# What a helical minibinder needs against a DUF2384 domain-containing protein

The target is a DUF2384 domain-containing protein from a Deltaproteobacteria bacterium, and the sequence here may be only one domain of it. The binder is a 64-residue minibinder. Every structure and every binding effect below is a computed prediction, and nothing has been measured.

Target sequence: MAPSLRQTARLVEEASVGHPQEVAGVVSVLGGAKIVGRNVRSPEDLAELVRKGLPFAALVAVMENYGIARDVLCTILHLSPRNFLRRKDQKRLSPDESDRLYRLARVIAHANRVFEDPEESADWIRSPNVALGKQQPLTLLDTDIGVQQVDQVLGRIEHGIVG

Starting design: RRLTPAERRELRIEFSLFVQALETHTRKILRRNRGLSEEERAERLRRARRRFDARERELRRLLA

Co-folded model of the target and the binder:
């Protein structure tokens, strides 16, 4: 018996939807299900979480686990020192700050897929890179263009041996 | 044919990324095969290295 149209559509949708590993990787960078909730499994779940505001604990997890100085993280998030303290008290980031933290986490998750070692990912993102004009990848993540540039470099490292 | 300064700079960037890819792949092989003997890991590295050889020769030729 041939598959039904519903079964065929479901298989195509599964092949077309973003990888569950990609979402799981971002959730892991943000501190795991313990911090961001167990129901974050799709890009749509991430988008909803960002619109509500990421927990402040996710910011702390990224900063501590990847060795990112507070002032650098605040620059990336467009977060003043005053608002850092306010968000710490509120325990939740604004939607705009959350979107920027998500972008940072997505780049780190990409690095983790490429290097398969979070310590190596952290070292790489902090180290000057010839492909980025000898700038640290981390310092470019305060703009969407910089995020795209770093993502492209990671993709070239990931796929450079396929030649 | 002679490379322009811009072409040479781009090729140096590409070579840097090739080196980063090679180093990354090497570390992954060593981590994935930590339970094997040193000789067995060296054999795995030799096999993987062959995949880089043609690309490395091409890049070195272009930068010469």
């Amino acid at each position: 018996m041939a598959p039904s149209l519903r079964q065929t559509a479901r298989l195509v949708e599964e092949a077309s939807v973003g990888h569950p590993q990609e979402v799981a990787g971002v959730v892991s960078v943000l501190g795991g299900a313990k911090i961001v909730g167990r129901n974050v499994r799709s890009p749509e779940d991430l988008a909803e979480l960002v619109r509500k505001g990421l927990p402040f604990a996710a910011l702390v997890a990224v900063m501590e686990n990847y060795g990112i100085a507070r002032d650098v993280l605040c620059t990336i998030l467009h977060l003043s020192p005053r608002n850092f303290l306010r968000r710490k008290d509120q325990k939740r980031l604004s939607p705009d700050e959350s979107d920027r933290l998500y972008r940072l986490a997505r780049v780190i998750a990409h690095a983790n897929r490429v290097f398969e070692d979070p310590e190596e990912s952290a070292d790489w993102i902090r180290s000057p890179n010839v492909a980025l004009g000898k700038q640290q990848p981390l310092t470019l993540l305060d703009t969407d263009i910089g995020v795209q540039q770093v993502d492209q470099v990671l993709g070239r490292i990931e796929h450079g041996i396929v030649g | 044919r002679r490379l322009t300064p811009a072409e040479r700079r781009e090729l140096r960037i590409e070579f840097s990324l090739f080196v980063q890819a090679l180093e990354t792949h090497t570390r992954k092989i060593l981590r994935r095969n930590r339970g094997l003997s040193e000789e067995e890991r060296a054999e795995r590295l030799r096999r993987a290295r062959r995949r880089f050889d043609a690309r490395e020769r091409e890049l070195r030729r272009l930068l010469a």

Helix 1 of the binder does most of the work in the starting model. At one end, binder E10 forms a salt bridge with target R156, while I13, S16 and L17 rest against target V130, A131, R156 and I157. In the middle, Q20 hydrogen-bonds to target W124 and N129 and also touches I157, with A21 beside it. Farther along, T24 meets target V114 and F115, and R27, K28, R31 and R32 face an acidic patch made of target E116, D117 and E120. Helix 2 adds one main contact, F52 on target I161, which H25 of helix 1 also touches.

Each mutant below is compared with the reference, meaning the best-ranked design at that point. The reference begins as the starting design.

## The middle of helix 1, facing W124, N129, I157 and E120

The mutant Q20M+R27Y is strongly disfavored by the calculation. In the reference, Q20 hydrogen-bonds to target W124 and N129 and touches I157, while R27 pairs its positive charge with target E120. Both edits remove polar groups that were in use, which may contribute. The model settles on no reliable arrangement for the mutant, though, so its contacts cannot be read, and the pair doesn't show which edit matters more. The reference is unchanged.

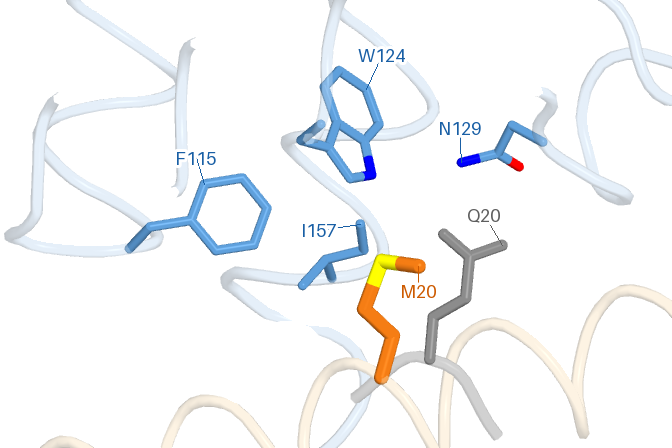
Close-up of Q20M, with the old side chain in gray, the new one in orange, and target residues F115, W124, N129 and I157 in blue. These views use one predicted model apiece and draw its polar contacts as dashes; the description keeps to bonds found in a majority of the models.

A21K+R27Y is expected to reduce affinity by a large margin. A21 is a small residue sitting against target I157, and R27 again gives up its salt bridge with E120. A long, charged lysine next to an isoleucine is a plausible problem, but this is another pair without a trustworthy pose, so the blame can't be divided. The starting design remains the reference.

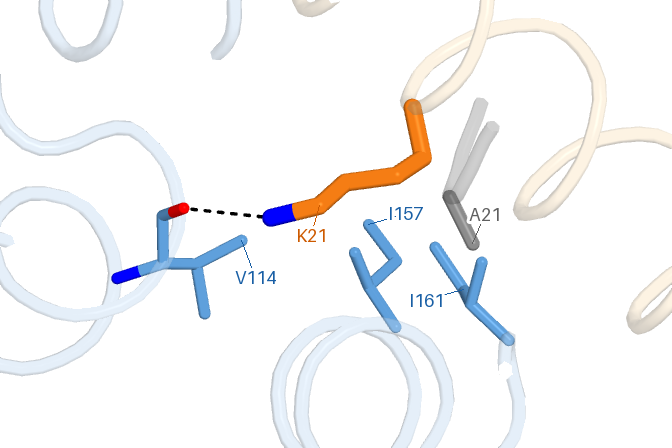
Close-up of A21K, with target residues V114, I157 and I161.

## Helix 2 and the R156 end of the site

R47A leaves the predicted affinity about where it was. R47 is on helix 2 and has no steady contact with the target, and neither does the alanine. The model does lose the salt bridge between binder K28 and target E116, some distance from the edit, without a clear change in ranking. A residue that doesn't touch the target probably has little direct say in binding. The edit is not carried forward.

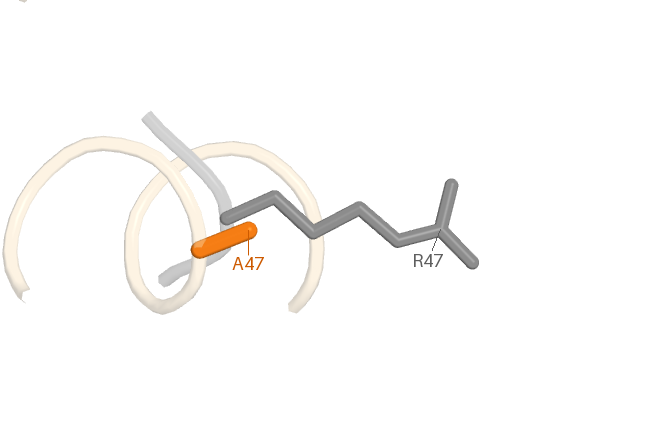
Close-up of R47A, where no target residue is close enough to be drawn.

With E14L+L17F, the modelled interaction gets much weaker. E14 has only a marginal contact with target R156 in the reference, whereas L17 is well placed against A131, R156 and I157. Phenylalanine is larger than leucine and may not fit the same space, but the mutant has no dependable pose to confirm that, and the loss of E14's negative charge near R156 is mixed in. The reference stays as it was.

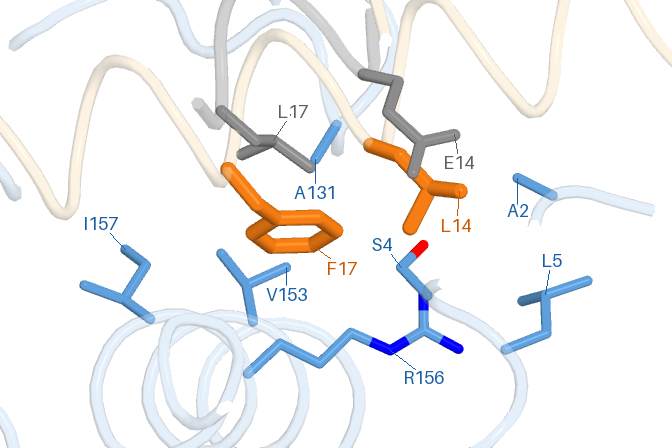
Close-up of L17F and E14L, with target residues A2, S4, L5, A131, V153, R156 and I157.

## The acidic stretch, E116 to E120

K28L+R31F comes out roughly level with the reference. That is surprising on paper: K28 hydrogen-bonds to the backbone of target V114 and pairs with E116, and R31 hydrogen-bonds to the backbone of F115 and pairs with D117 and E120. In the mutant, L28 only touches E116 and F31 has no steady contact.

The whole pose shifts, however. The salt bridge from R27 to E120 and the contact of F52 with I161 disappear, while F18 now meets target V162, T24 meets I157, and H25 hydrogen-bonds to the backbone of I157. These new contacts may offset the lost ones. Neither edit is kept.

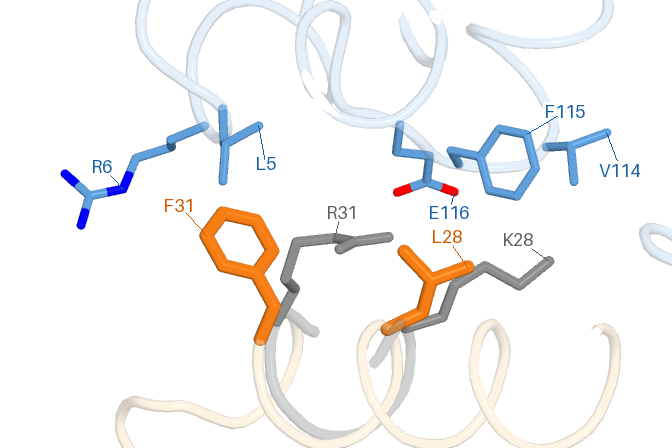
Close-up of K28L and R31F, with the old binder laid onto the new pose and target residues L5, R6, V114, F115 and E116.

## Around W124, I157 and I161

Q20L is disfavored by the calculation. The leucine still touches target I157, but the hydrogen bonds to W124 and N129 are gone, as expected when a nonpolar side chain replaces an amide. Elsewhere, S16 loses its contact with V130, and K28 loses its contact with F115 and its salt bridge with E116. The likeliest reason is that this spot needs a polar group as well as a greasy surface. The reference keeps Q20.

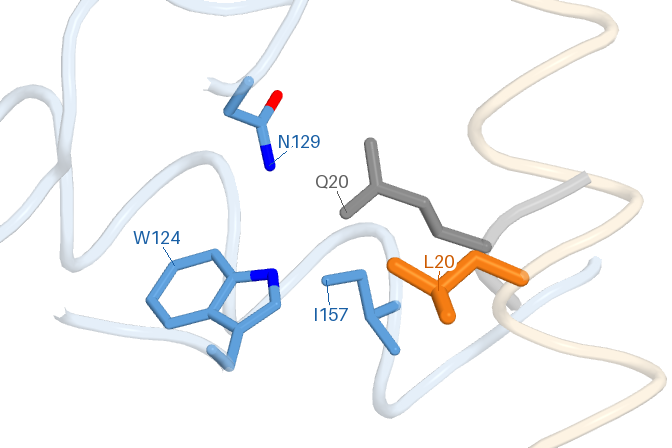
Close-up of Q20L, with target residues W124, N129 and I157.

F52Y makes no real difference to the predicted affinity. Both aromatic rings, the old and the new, rest on target I161 from helix 2. The tyrosine adds a hydroxyl group, but no new polar contact appears with it, which fits the flat result. F52 stays in the reference.

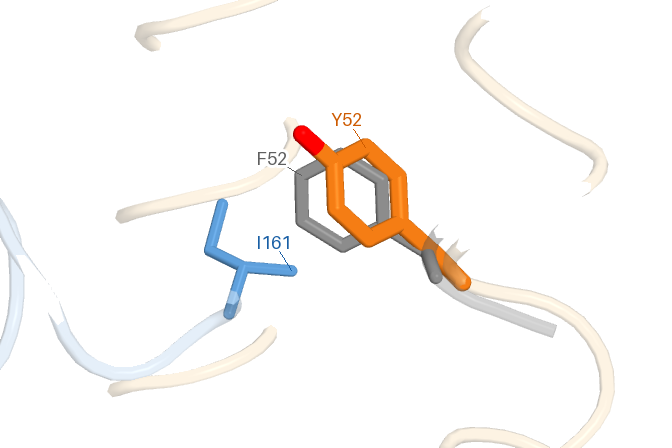
Close-up of F52Y, with target residue I161.

A21Y is expected to reduce affinity. The alanine sits neatly against target I157, while the much larger tyrosine makes only fleeting contact with I157 and E158. The salt bridge between K28 and E116 is also missing from this model. A plausible reading is that there is too little room here for a bulky side chain. A21 is retained.

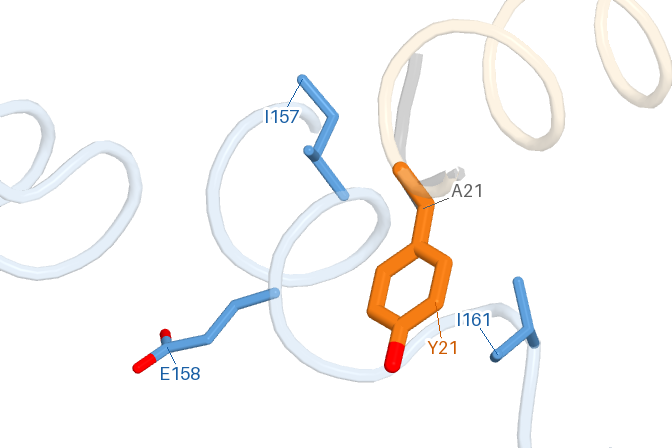
Close-up of A21Y, with target residues I157, E158 and I161.

## E120 and the outer part of helix 2

R27M ranks about even with the reference. The arginine lies along target E120 and forms a salt bridge with it; the methionine has no charge and only grazes the same residue. Losing that salt bridge therefore seems to cost little in the prediction, perhaps because other basic residues remain near the acidic patch. R27 is left in place.

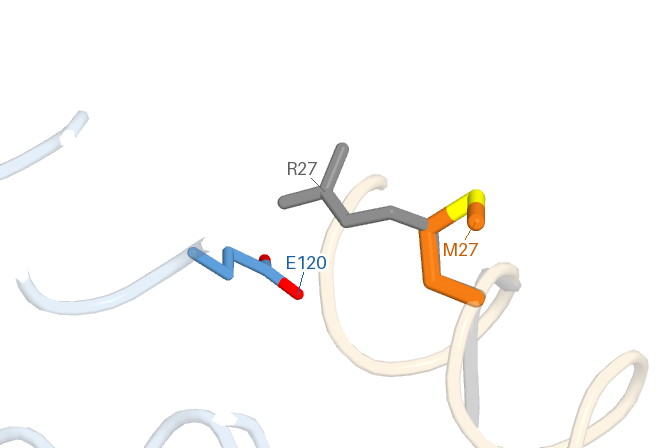
Close-up of R27M, with the old binder laid onto the new pose and target residue E120.

For R51Q, the calculation sees no meaningful change. R51 is on helix 2 and has only a slight contact with target I161, and the glutamine has no steady contact at all. With so little interaction to lose, a neutral result is unsurprising. The reference is the same as before.

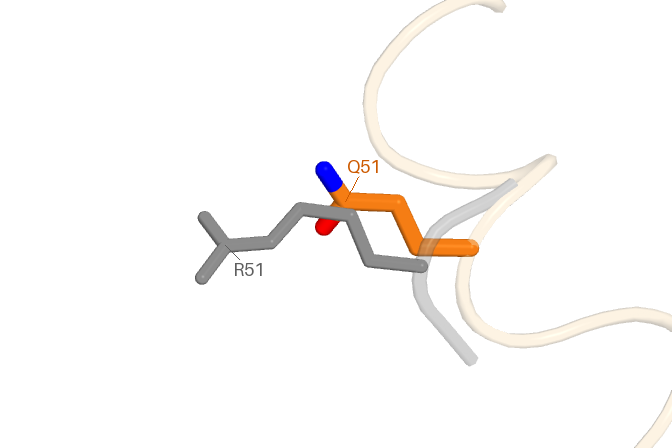
Close-up of R51Q, where no target residue is close enough to be drawn.

R27E weakens the modelled interaction. The edit replaces a positive charge with a negative one, so the binder's E27 now sits close to the target's E120 where a salt bridge used to be. A21 gains a contact with I161, but that doesn't rescue the ranking. Repulsion between like charges is the simplest explanation, and it agrees with the neutral methionine at this position being tolerated. R27 stays.

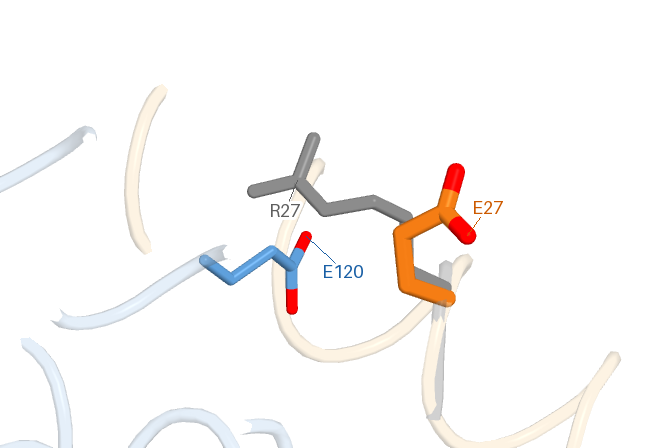
Close-up of R27E, with target residue E120.

## Helix 1 against A131, R156 and I157

L17I is favored by the calculation. Before and after the edit, residue 17 touches the same three target residues, A131, R156 and I157. Leucine and isoleucine are equally greasy and differ only in how they branch, so the listed contacts don't explain the gain. A slightly better fit is possible, but it is a guess. The edit is carried forward, and the reference is now the starting design with I17.

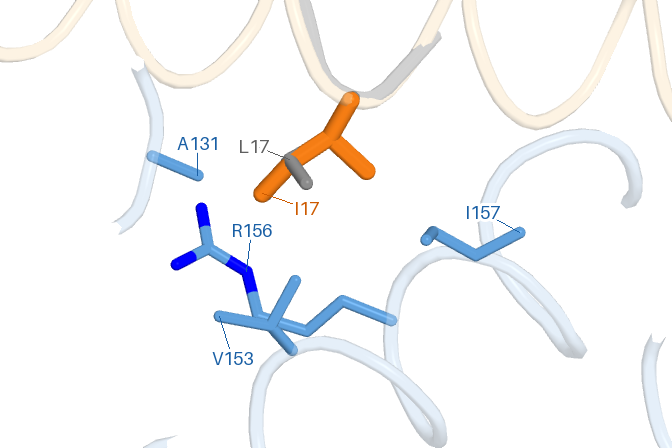
Close-up of L17I, with target residues A131, V153, R156 and I157.

Q20S, made on this new reference, is predicted to bind less well. The serine still touches target I157 but no longer hydrogen-bonds to W124 or N129. Serine is polar, so polarity alone doesn't seem to be enough; its side chain is probably too short to do what glutamine does. Q20 remains.

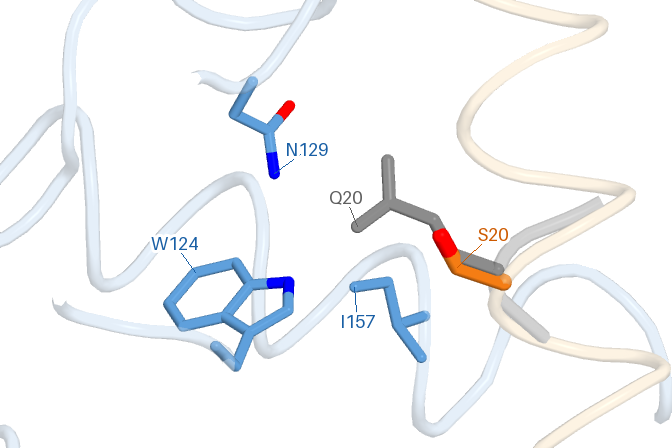
Close-up of Q20S, with target residues W124, N129 and I157.

E14Q+A21K is heavily disfavored by the calculation. In the current reference, E14 forms a salt bridge with target R156, and A21 rests on I157. Glutamine cannot keep that salt bridge because it has no charge, and lysine is much larger than alanine. Either could hurt, but the model gives no confident placement for the mutant, and the two effects can't be separated. The reference keeps E14 and A21.

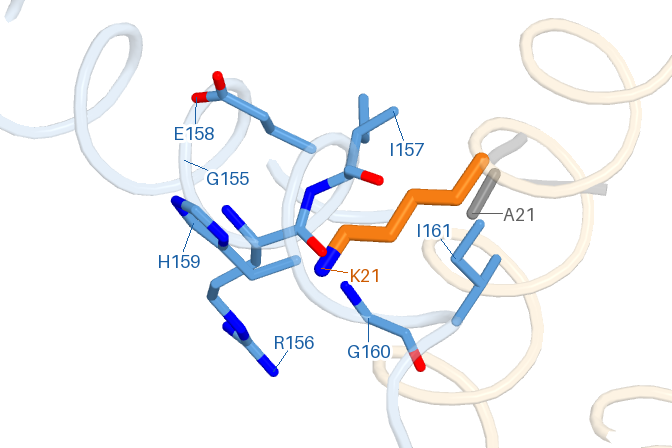
Close-up of A21K, with the variant laid onto the earlier design's pose and target residues G155, R156, I157, E158, H159, G160 and I161.

## I161, V114 and E116

H25W has almost no effect on the predicted affinity. Histidine and tryptophan both rest on target I161, so the larger ring keeps the contact without adding a listed one. Extra aromatic surface seems to bring little here. H25 stays in the reference.

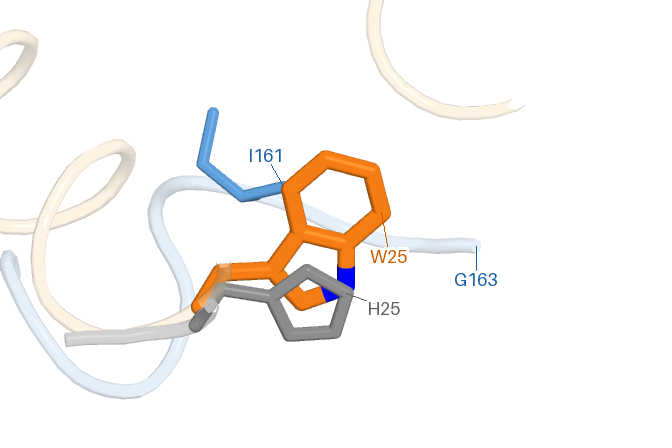
Close-up of H25W, with target residues I161 and G163.

H25K+K28R is expected to enhance affinity. K25 still touches target I161. R28 keeps the hydrogen bond to the backbone of V114 and the contact with E116, and adds a salt bridge with E116 that K28 lacks in the current reference. A21 also gains a contact with G160 and T24 one with I161, while F52 lets go of I161.

The added salt bridge is a reasonable part of the explanation, but the edits were made together, so neither can claim the gain. Both are carried forward.

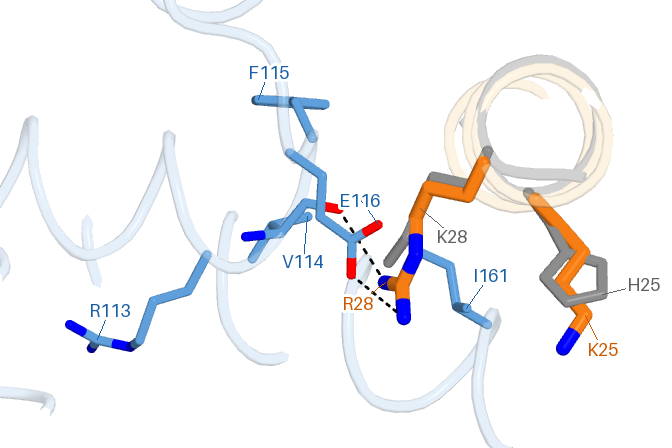
Close-up of K28R and H25K, with target residues R113, V114, F115, E116 and I161.

## The best design and what this target wants

The best-ranked design carries L17I, H25K and K28R, and its predicted affinity is far better than that of the starting design. The model of its interface is a confident one, though whether it binds in reality is unknown.

Best design: RRLTPAERRELRIEFSIFVQALETKTRRILRRNRGLSEEERAERLRRARRRFDARERELRRLLA

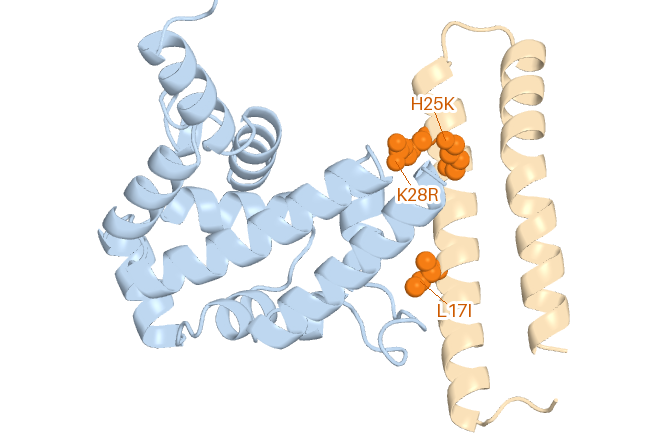
The whole final complex, with the target in pale blue, the binder in pale orange, and the side chains that differ from the start as orange spheres.

The predictions favor a binder that puts one helix across this site and matches its changing chemistry. Position 17 wants a compact aliphatic side chain against target A131, R156 and I157, with isoleucine preferred to leucine; phenylalanine was only seen in a failing pair, so its own effect is uncertain. Position 20 wants glutamine, which both touches I157 and hydrogen-bonds to W124 and N129. Leucine lacks the polarity, and serine probably lacks the reach. Position 21 should stay small: tyrosine is disfavored alone, and lysine appears only in pairs that do badly.

Near target E116, D117 and E120, positive charge is a sensible default, and the best design has arginine at 27, 28, 31 and 32. Not every one of these contacts seems essential, since R27M alone and K28L+R31F together rank about level with their reference. What the predictions do warn against is negative charge at 27, facing E120. Position 25 tolerates tryptophan and accepts lysine alongside K28R, although lysine's own share is unresolved.

Helix 2 looks more forgiving, as the single edits tried at 47, 51 and 52 change little. For a new design, the predictions favor settling positions 17, 20 and 21 first, then keeping acidic residues away from the target's acidic patch.